Designing a minibinder against a Bacteroides restriction endonuclease subunit S

An aspartate beside a stretch of aromatic and aliphatic side chains is the most distinctive residue of this mostly helical site. It belongs to restriction endonuclease subunit S from Bacteroides, and the sequence here may be just one domain. All structures and outcomes below were computed, not measured.

Target: MSQFIEMTTRSELNKKSIGEIAEVRTGSTPSRSNPEYWNGTHYWVSAQDMGNKYIYDTLEKITDKGYATCKVVPAGSILYVCRGSIGVMSINTMDCATNQSICTATCKKGYNTEYLYYALKVAEKTIKKQGIGTSFKSLNQSAFSSIEILFPAIEIQDKFAAIAKQADKSKSYVRIALKNLESILGYCIRQVA

Starting 63-residue binder: DNEMEHDLEILWFKILENVVVPGLSIEEAAKKEVKEFSKEYKFSKKETKELEKIMIKEQKKVL

The predicted pose of the binder on its target:
Amino acid sequence: MSQFIEMTTRSELNKKSIGEIAEVRTGSTPSRSNPEYWNGTHYWVSAQDMGNKYIYDTLEKITDKGYATCKVVPAGSILYVCRGSIGVMSINTMDCATNQSICTATCKKGYNTEYLYYALKVAEKTIKKQGIGTSFKSLNQSAFSSIEILFPAIEIQDKFAAIAKQADKSKSYVRIALKNLESILGYCIRQVA
Amino acid sequence: DNEMEHDLEILWFKILENVVVPGLSIEEAAKKEVKEFSKEYKFSKKETKELEKIMIKEQKKVL
């Protein structure tokens, strides 16, 4: 009991913004009218590449010249869509650049990238409410940097991340929950064709 | 797509966060978070308890 109260209080005191714990960037698009920038070997991420948690490849690639116009995002960074489908996010497995609709966060020492990924997943609805209000449908770099996340000791971050990563591979908890709820509710939860 | 499917995923990770970070028991974390989820979806008491049981079982597989 007292250990839980102390942990809860300490956890409240460890809240930090993304900008405090990570290097934040916004991407850019090399001019499409300049063929010297395109069809090279460097990965250039857009939202179409972010259907899964990890990015292994991109549909479009840029040349050394195109890449030189962009900010480089080191492998193991959070990529977060800030314009359009807010909340869509991935982790790059290789150095890349991104378009201007994506913000990225490269964690500093003491902060686990996988932990941040799941913390942002858990916070999705709060971020949508807090960052936009009813008048806006985008999240600029300043707003993204200002998102506050709870950061416990690194050992706890690592423990959470390891468990979450394993569970996320199968997603069996979702499948089982849906099946049992359909049985109780007497209807099918269906995807529209 | 299926908004409930997405929300169930978030629910599971919220329960995990409550167990690992502040140190709630699996039962306490599931009860807390499933209650809020059930309010949003207007689940009956029976539906709420069933979802709670499922989440506890799935959390114990990884904890």
């Amino acid at each position: 009991m007292s250990q839980f109260i102390e942990m809860t209080t300490r956890s409240e005191l460890n809240k930090k913004s993304i900008g405090e714990i990570a290097e934040v960037r916004t991407g850019s698009t090399p001019s499409r009218s300049n063929p010297e920038y395109w069809n090279g070997t460097h990965y250039w991420v857009s939202a179409q590449d972010m259907g899964n948690k990890y990015i292994y490849d991109t549909l479009e690639k840029i040349t050394d010249k195109g890449y030189a116009t962009c900010k480089v995002v080191p492998a193991g960074s959070i990529l977060y869509v800030c314009r359009g489908s807010i909340g869509v996010m991935s982790i790059n497995t290789m150095d890349c650049a991104t378009n201007q609709s994506i913000c990225t966060a490269t964690c500093k020492k003491g902060y686990n990238t996988e932990y941040l990924y799941y913390a942002l997943k858990v916070a999705e609805k709060t971020i949508k409410k807090q960052g936009i209000g009813t008048s806006f449908k985008s999240l600029n770099q300043s707003a993204f940097s200002s998102i506050e996340i709870l950061f416990p000791a690194i050992e706890i971050q690592d423990k959470f991340a390891a468990i979450a990563k394993q569970a996320d591979k199968s997603k069996s908890y979702v499948r089982i929950a849906l099946k049992n709820l359909e049985s109780i509710l007497g209807y099918c939860i269906r995807q529209v064709a | 797509d299926n908004e409930m499917e997405h929300d169930l995923e978030i629910l599971w990770f919220k329960i995990l966060e409550n167990v690992v970070v502040p140190g709630l028991s699996i039962e306490e974390a599931a009860k807390k978070e499933v209650k809020e989820f059930s309010k949003e979806y207007k689940f009956s008491k029976k539906e709420t308890k069933e979802l709670e049981k499922i989440m506890i079982k799935e959390q114990k597989k990884v904890l």

Every edit was made on the binder. Each round was built on, and compared with, the best design so far, called the template.

1. The edits were E9F, A29E, F43L and E47Q. Binder Glu9, in helix 1, had formed salt bridges with target Lys121 and Lys171. Phe43 and Glu47 had touched target Leu181 and Leu185 respectively, while Ala29 had no steady contact. Once these were introduced, the design became a much weaker predicted binder. No reliable pose emerged, so the contacts could not explain why.

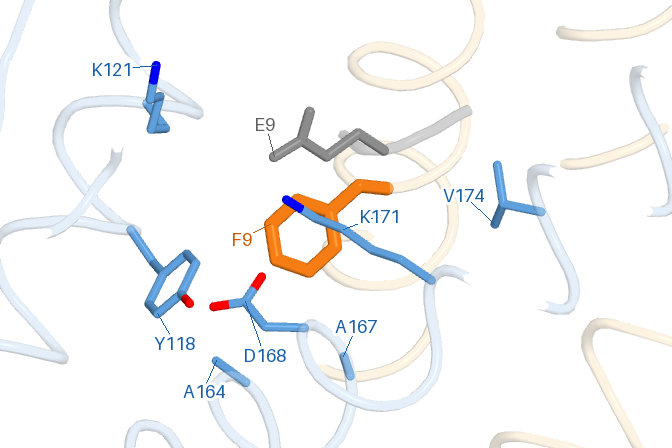
E9F near target Lys121, Asp168 and Lys171, with the old side chain gray, the new one orange and target residues blue. In every panel, a dashed line is a polar contact in that particular model; the text follows the consensus of the predictions, so the two can differ.

2. Next came V20F, V21Q, L24N and E50V. Binder Val20 had rested on target Lys159 and Phe160, Val21 on Pro152 and Glu50 on Ile184, with Leu24 free. The model said the set weakened the interface. Phe20 added target Phe4, Ile156 and Ile163, Gln21 moved to target Leu13, and Val50 made only glancing contact. Losing a nonpolar group at position 21 may have outweighed the ring's reach.

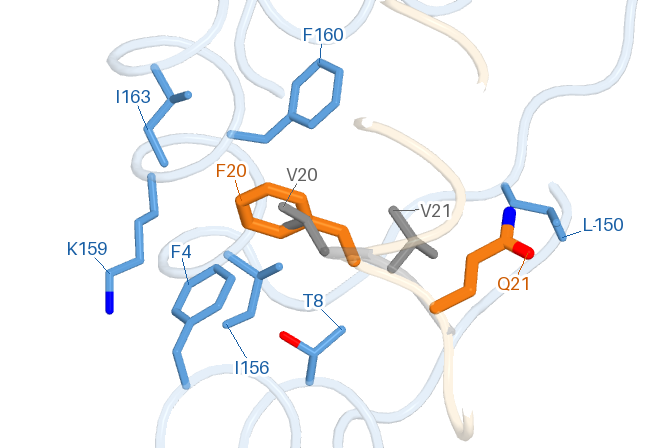
V20F and V21Q near target Phe4, Ile156 and Phe160, with the old binder laid onto the new pose.

3. This round combined E5I, L8M, E17Q and V20W in helix 1. Binder Glu5 and Leu8 had lain along the target helix around Leu178, and Glu17 and Val20 against target Phe160. The variant showed greatly reduced predicted binding. Gln17 and Trp20 still met Phe160, but Ile5 and Met8 kept only Leu178, so thinner packing there possibly contributed.

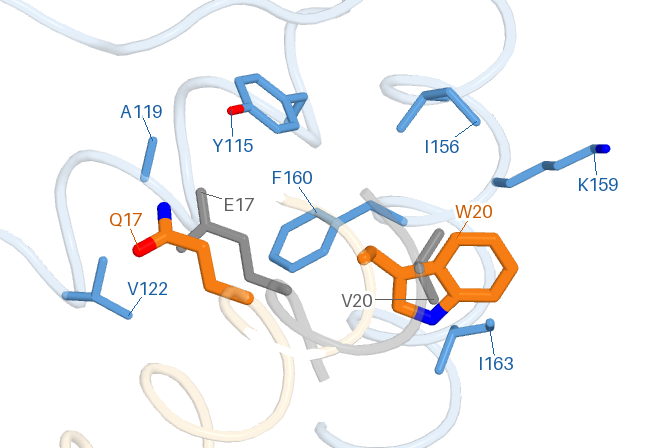
V20W and E17Q beside target Lys159, Phe160 and Ile163.

4. K14R and E17D altered binder residues touching target Val122 and Phe160, respectively. Adding them was predicted to make binding weaker. Both contacts survived, and Arg14 gained a hydrogen bond to the Val122 backbone, leaving no obvious cause.

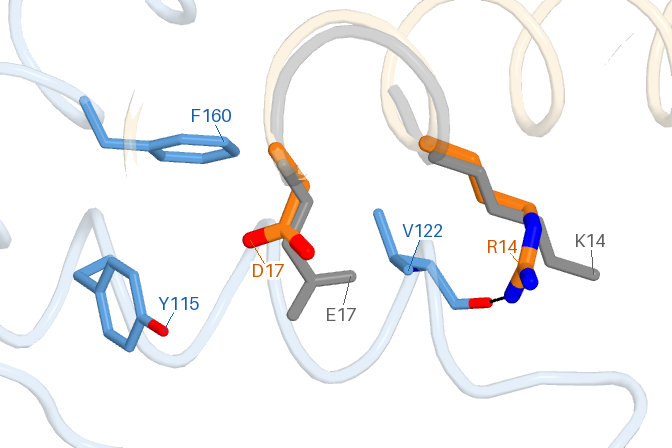
E17D and K14R with target Tyr115, Val122 and Phe160.

5. F13M, E17A, V20A and E40A came together. Binder Phe13 had sat among target Tyr118, Lys121, Ala164, Asp168 and Tyr173. Glu17 and Val20 had touched target Phe160, and Glu40 had paired with target Lys125. These edits were expected to weaken the complex greatly. Met13 lost Lys121 and Tyr173 and the salt bridge vanished, suggesting that too much packing and charge pairing had been removed.

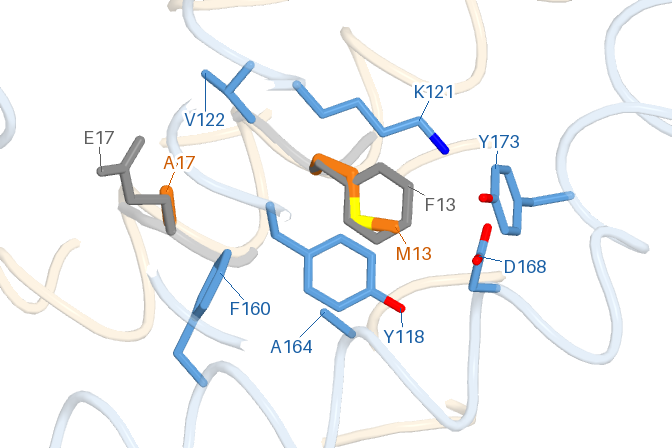
F13M and E17A among target Tyr118, Phe160 and Asp168.

6. E17Y and E47Q changed the binder glutamates lying on target Phe160 and Leu185. With both introduced, the design became a tighter predicted binder and the new template. Tyr17 contacted target Tyr115 as well as Phe160, while Gln47 stayed on Leu185. A ring plausibly suited that aromatic patch better than a carboxylate, though neither edit was tested alone.

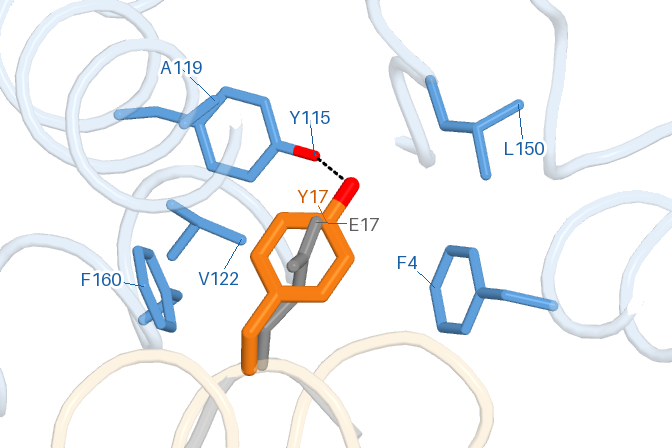
E17Y near target Tyr115, Val122 and Phe160.

7. The edits were E5W and E9I. Binder Glu5 had touched target Val174 and Leu178, and Glu9 had bridged target Lys121 and Lys171. According to the model, the pair weakened the interface. The pose shifted, with Trp5 on Leu178 and Ile9 on Val174, and binder Trp12, Phe13 and Glu58 all left target Tyr173. That displacement may have been the cost.

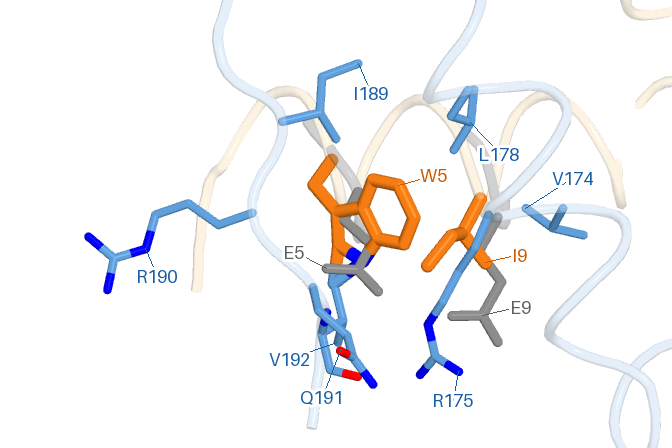
E9I and E5W near target Val174, Arg175 and Leu178.

8. This round tried D1M, D7W, F13M and L16M. Binder Asp1 had no steady partner, Asp7 had paired with target Lys125, Phe13 had filled the pocket by target Tyr118, and Leu16 had touched target Phe160, Ile163 and Ala164. The variant showed reduced binding in the prediction. Met16 kept its contacts, Trp7 lay on target Glu124 and Lys125, and Met13 lost target Lys121, Asp168 and Tyr173. The missing salt bridge or the missing ring at position 13 could have been responsible.

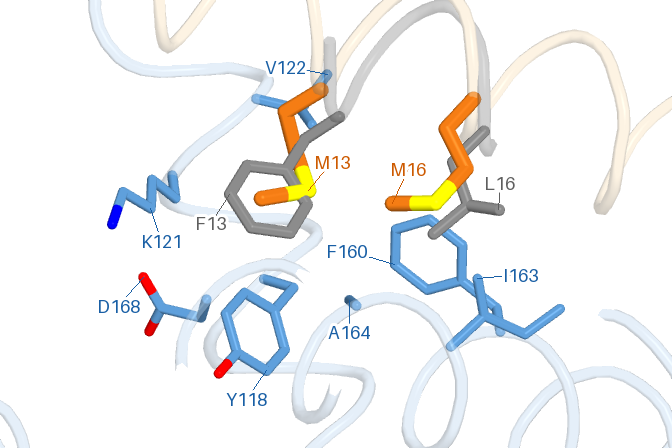
F13M and L16M with target Tyr118, Phe160, Ile163 and Ala164.

9. Next were M4A, I10E, F13H and K32N. Binder Ile10 had touched target Glu124 and Phe13 had occupied its pocket, while Met4 and Lys32 lacked steady contacts. Adding these was predicted to make binding much weaker. His13 hydrogen-bonded to target Asp168 but otherwise met only Tyr118, and Glu10 just grazed target Lys121. Two hydrophobic side chains turning polar probably cost packing.

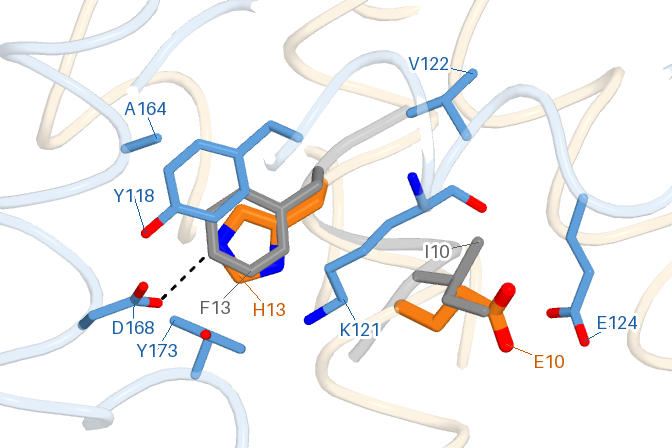
F13H and I10E near target Tyr118, Lys121, Glu124 and Asp168.

10. The set was E9I, W12R, L16I and P22L. Binder Glu9 had held its salt bridges, Trp12 had covered target Ala167 and Tyr173, Leu16 had lain by target Phe160, and Pro22 had been free. These edits were expected to strengthen the complex, and all entered the template. Arg12 hydrogen-bonded to the backbone of target Ala167 and Ser170. Ile9 met target Lys171, Ile16 kept target Phe160 and Ile163, and Leu22 brushed target Leu150. Since E9I also appeared in round 7, the accompanying edits apparently mattered.

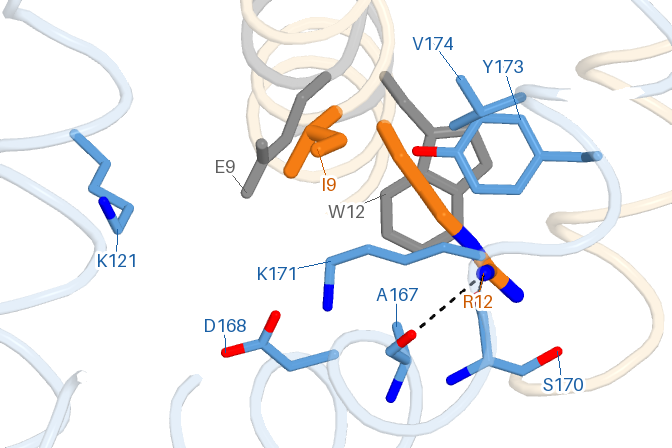
E9I and W12R beside target Ala167, Ser170, Lys171 and Tyr173.

11. L22M, E40Q, E58K and L63S followed. The old binder residues had contacted target Leu150 (faintly), Lys125, Tyr173 and Ile163, in that order. Once edited, the design was predicted to bind about as tightly as before, and the template stayed. Gln40 hydrogen-bonded to Lys125 and Lys58 still lay on Tyr173, although Ser63 lost its contact and binder Arg12 its backbone bonds. These positions seemed tolerant.

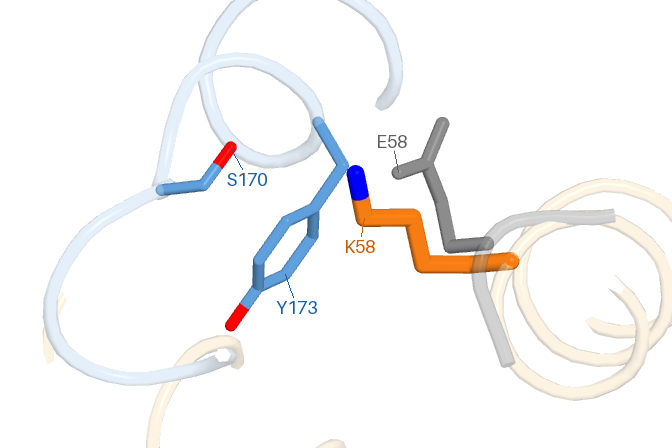
E58K next to target Ser170 and Tyr173.

12. This round made R12M, F13Y, Y41W and Q59T. Binder Arg12 had bonded to the target backbone and Phe13 had lain against target Asp168, while Tyr41 and Gln59 had no steady contacts. The model said the edits strengthened the interface, so this became the template. Met12 rested on target Tyr173. Tyr13 kept target Tyr118 and Lys121 and hydrogen-bonded to Asp168. His13 had made that bond too, so any benefit likely came from combining it with a large ring's packing, though F13Y was not isolated.

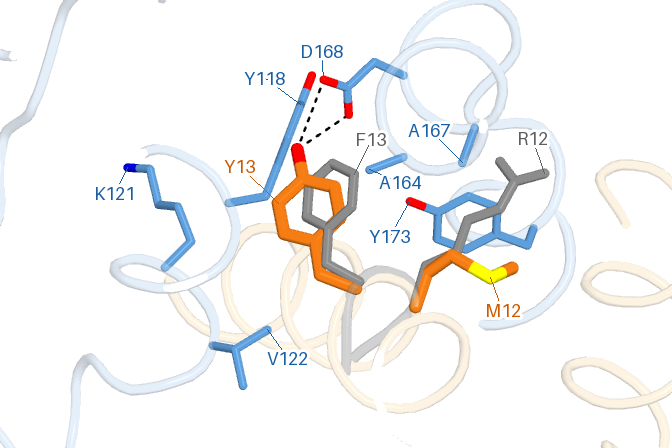
F13Y and R12M among target Tyr118, Lys121, Asp168 and Tyr173.

13. Y13M and Y17V replaced the binder tyrosines, the first bonded to target Asp168 and the second now lying on target Val122 and Phe160. The variant showed sharply reduced predicted binding. It could not be placed with confidence, perhaps because one or both rings had anchored helix 1.

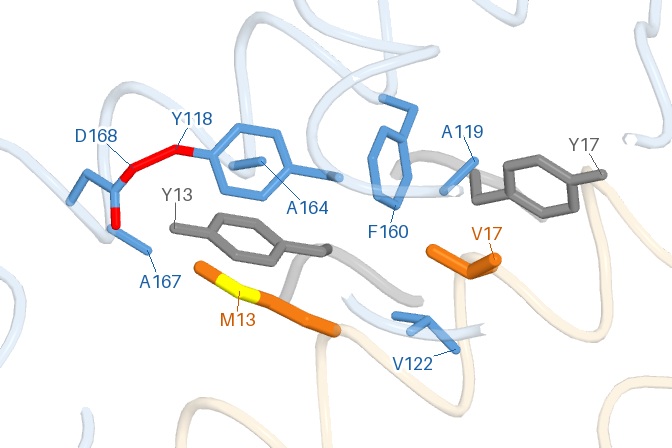
Y13M and Y17V with target Tyr118, Val122, Phe160 and Asp168.

14. The edits were H6Y, Y17M, V20F and Q47Y. Binder His6 had bonded to target Glu124, Tyr17 and Val20 had shared target Phe160, and Gln47 had touched target Leu181 and Ile184. Adding them was expected to make binding far weaker. Tyr6 kept the bond, Met17 touched more residues, and Tyr47 bonded to the backbone of target Ala177, but Phe20 left Phe160. The contacts hardly explained so large a drop.

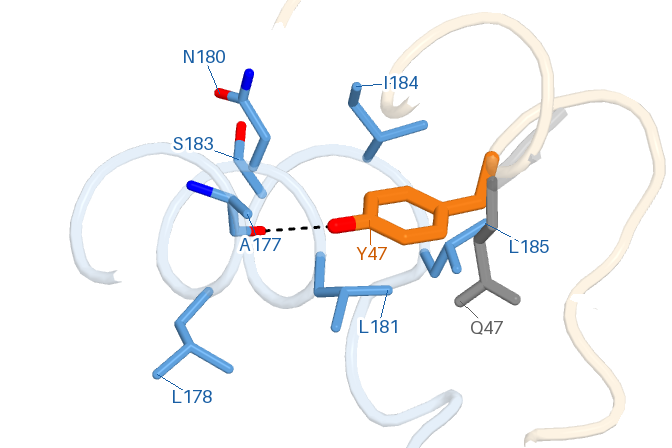
Q47Y near target Ala177, Asn180, Leu181 and Ile184.

15. V21A and I54E were paired. Binder Val21 had touched target Leu150, Pro152 and Phe160, and Ile54, in helix 3, had touched target Ile176, Ala177 and Asn180. The edits were expected to weaken the complex. Ala21 scarcely reached the target, and Glu54 hydrogen-bonded to Asn180 while staying on Ile176 and Ala177. Lost bulk and a charge against nonpolar surface were both plausible causes.

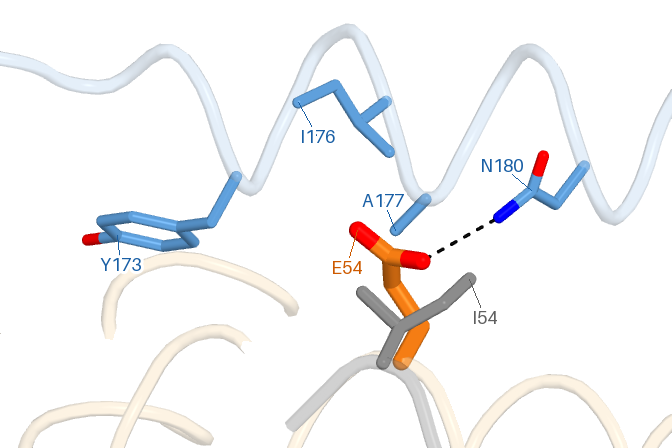
I54E beside target Ile176, Ala177 and Asn180.

16. This round combined I10F, Y17R, Q47K and I54A. Binder Ile10 had touched target Lys121, Tyr17 had covered target Val122 and Phe160, and Gln47 and Ile54 had lined the target helix from Ile176 to Ile184. With these introduced, the design became a far weaker predicted binder. Phe10 added target Glu124, but Arg17 kept only Phe160, Lys47 made faint contact and Ala54 had no steady partner. Packing had probably suffered along both binder helices.

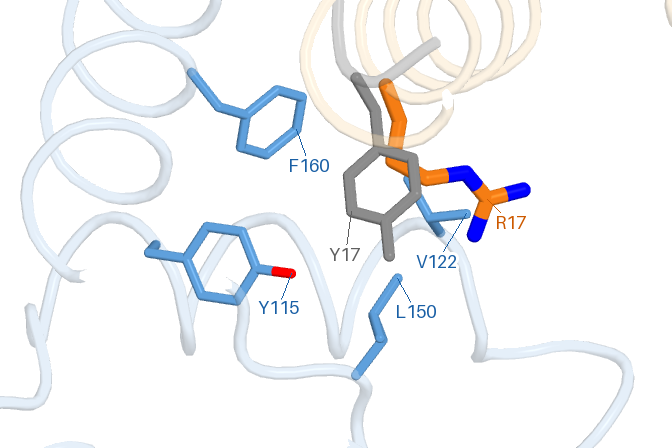
Y17R near target Tyr115, Val122 and Phe160.

The best design was the round 12 template, predicted to bind far better than the start. It carried E9I, W12M, F13Y, L16I, E17Y, P22L, Y41W, E47Q and Q59T.

Final binder: DNEMEHDLIILMYKIIYNVVVLGLSIEEAAKKEVKEFSKEWKFSKKQTKELEKIMIKETKKVL

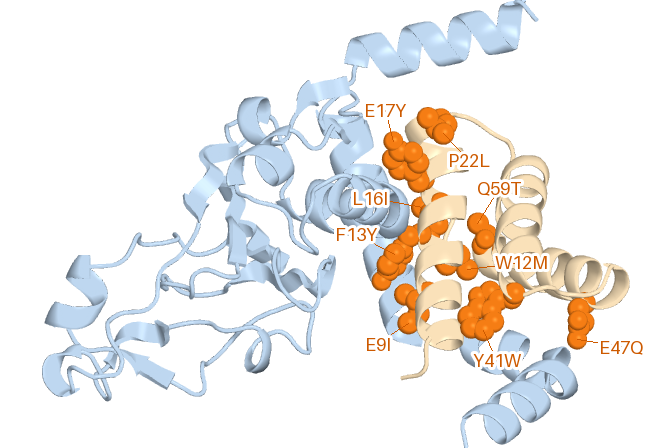
The whole final complex, with the target pale blue, the binder pale orange and side chains that differ from the start as orange spheres.

Edits always came in groups, so the preferences at single positions are inferences. The predictions favored two tyrosines on binder helix 1: Tyr13, packed against target Tyr118 and Lys121 and bonded to Asp168, and Tyr17, on target Val122 and Phe160. Around them they favored medium-sized nonpolar side chains at binder positions 8, 9, 10, 12 and 16, valines at 20 and 21, and Ile54 against target Ile176 and Ala177. The best design also kept binder His6 bonded to target Glu124, and binder Asp7 and Glu40 paired with target Lys125, though glutamine at 40 appeared tolerable.

The predictions disfavored designs with methionine or histidine at binder position 13, a nonaromatic replacement at 17, a bulky ring or alanine at 20, or a smaller or polar residue at 21 or 54. Extra contacts or a new hydrogen bond were not enough by themselves to signal tighter predicted binding.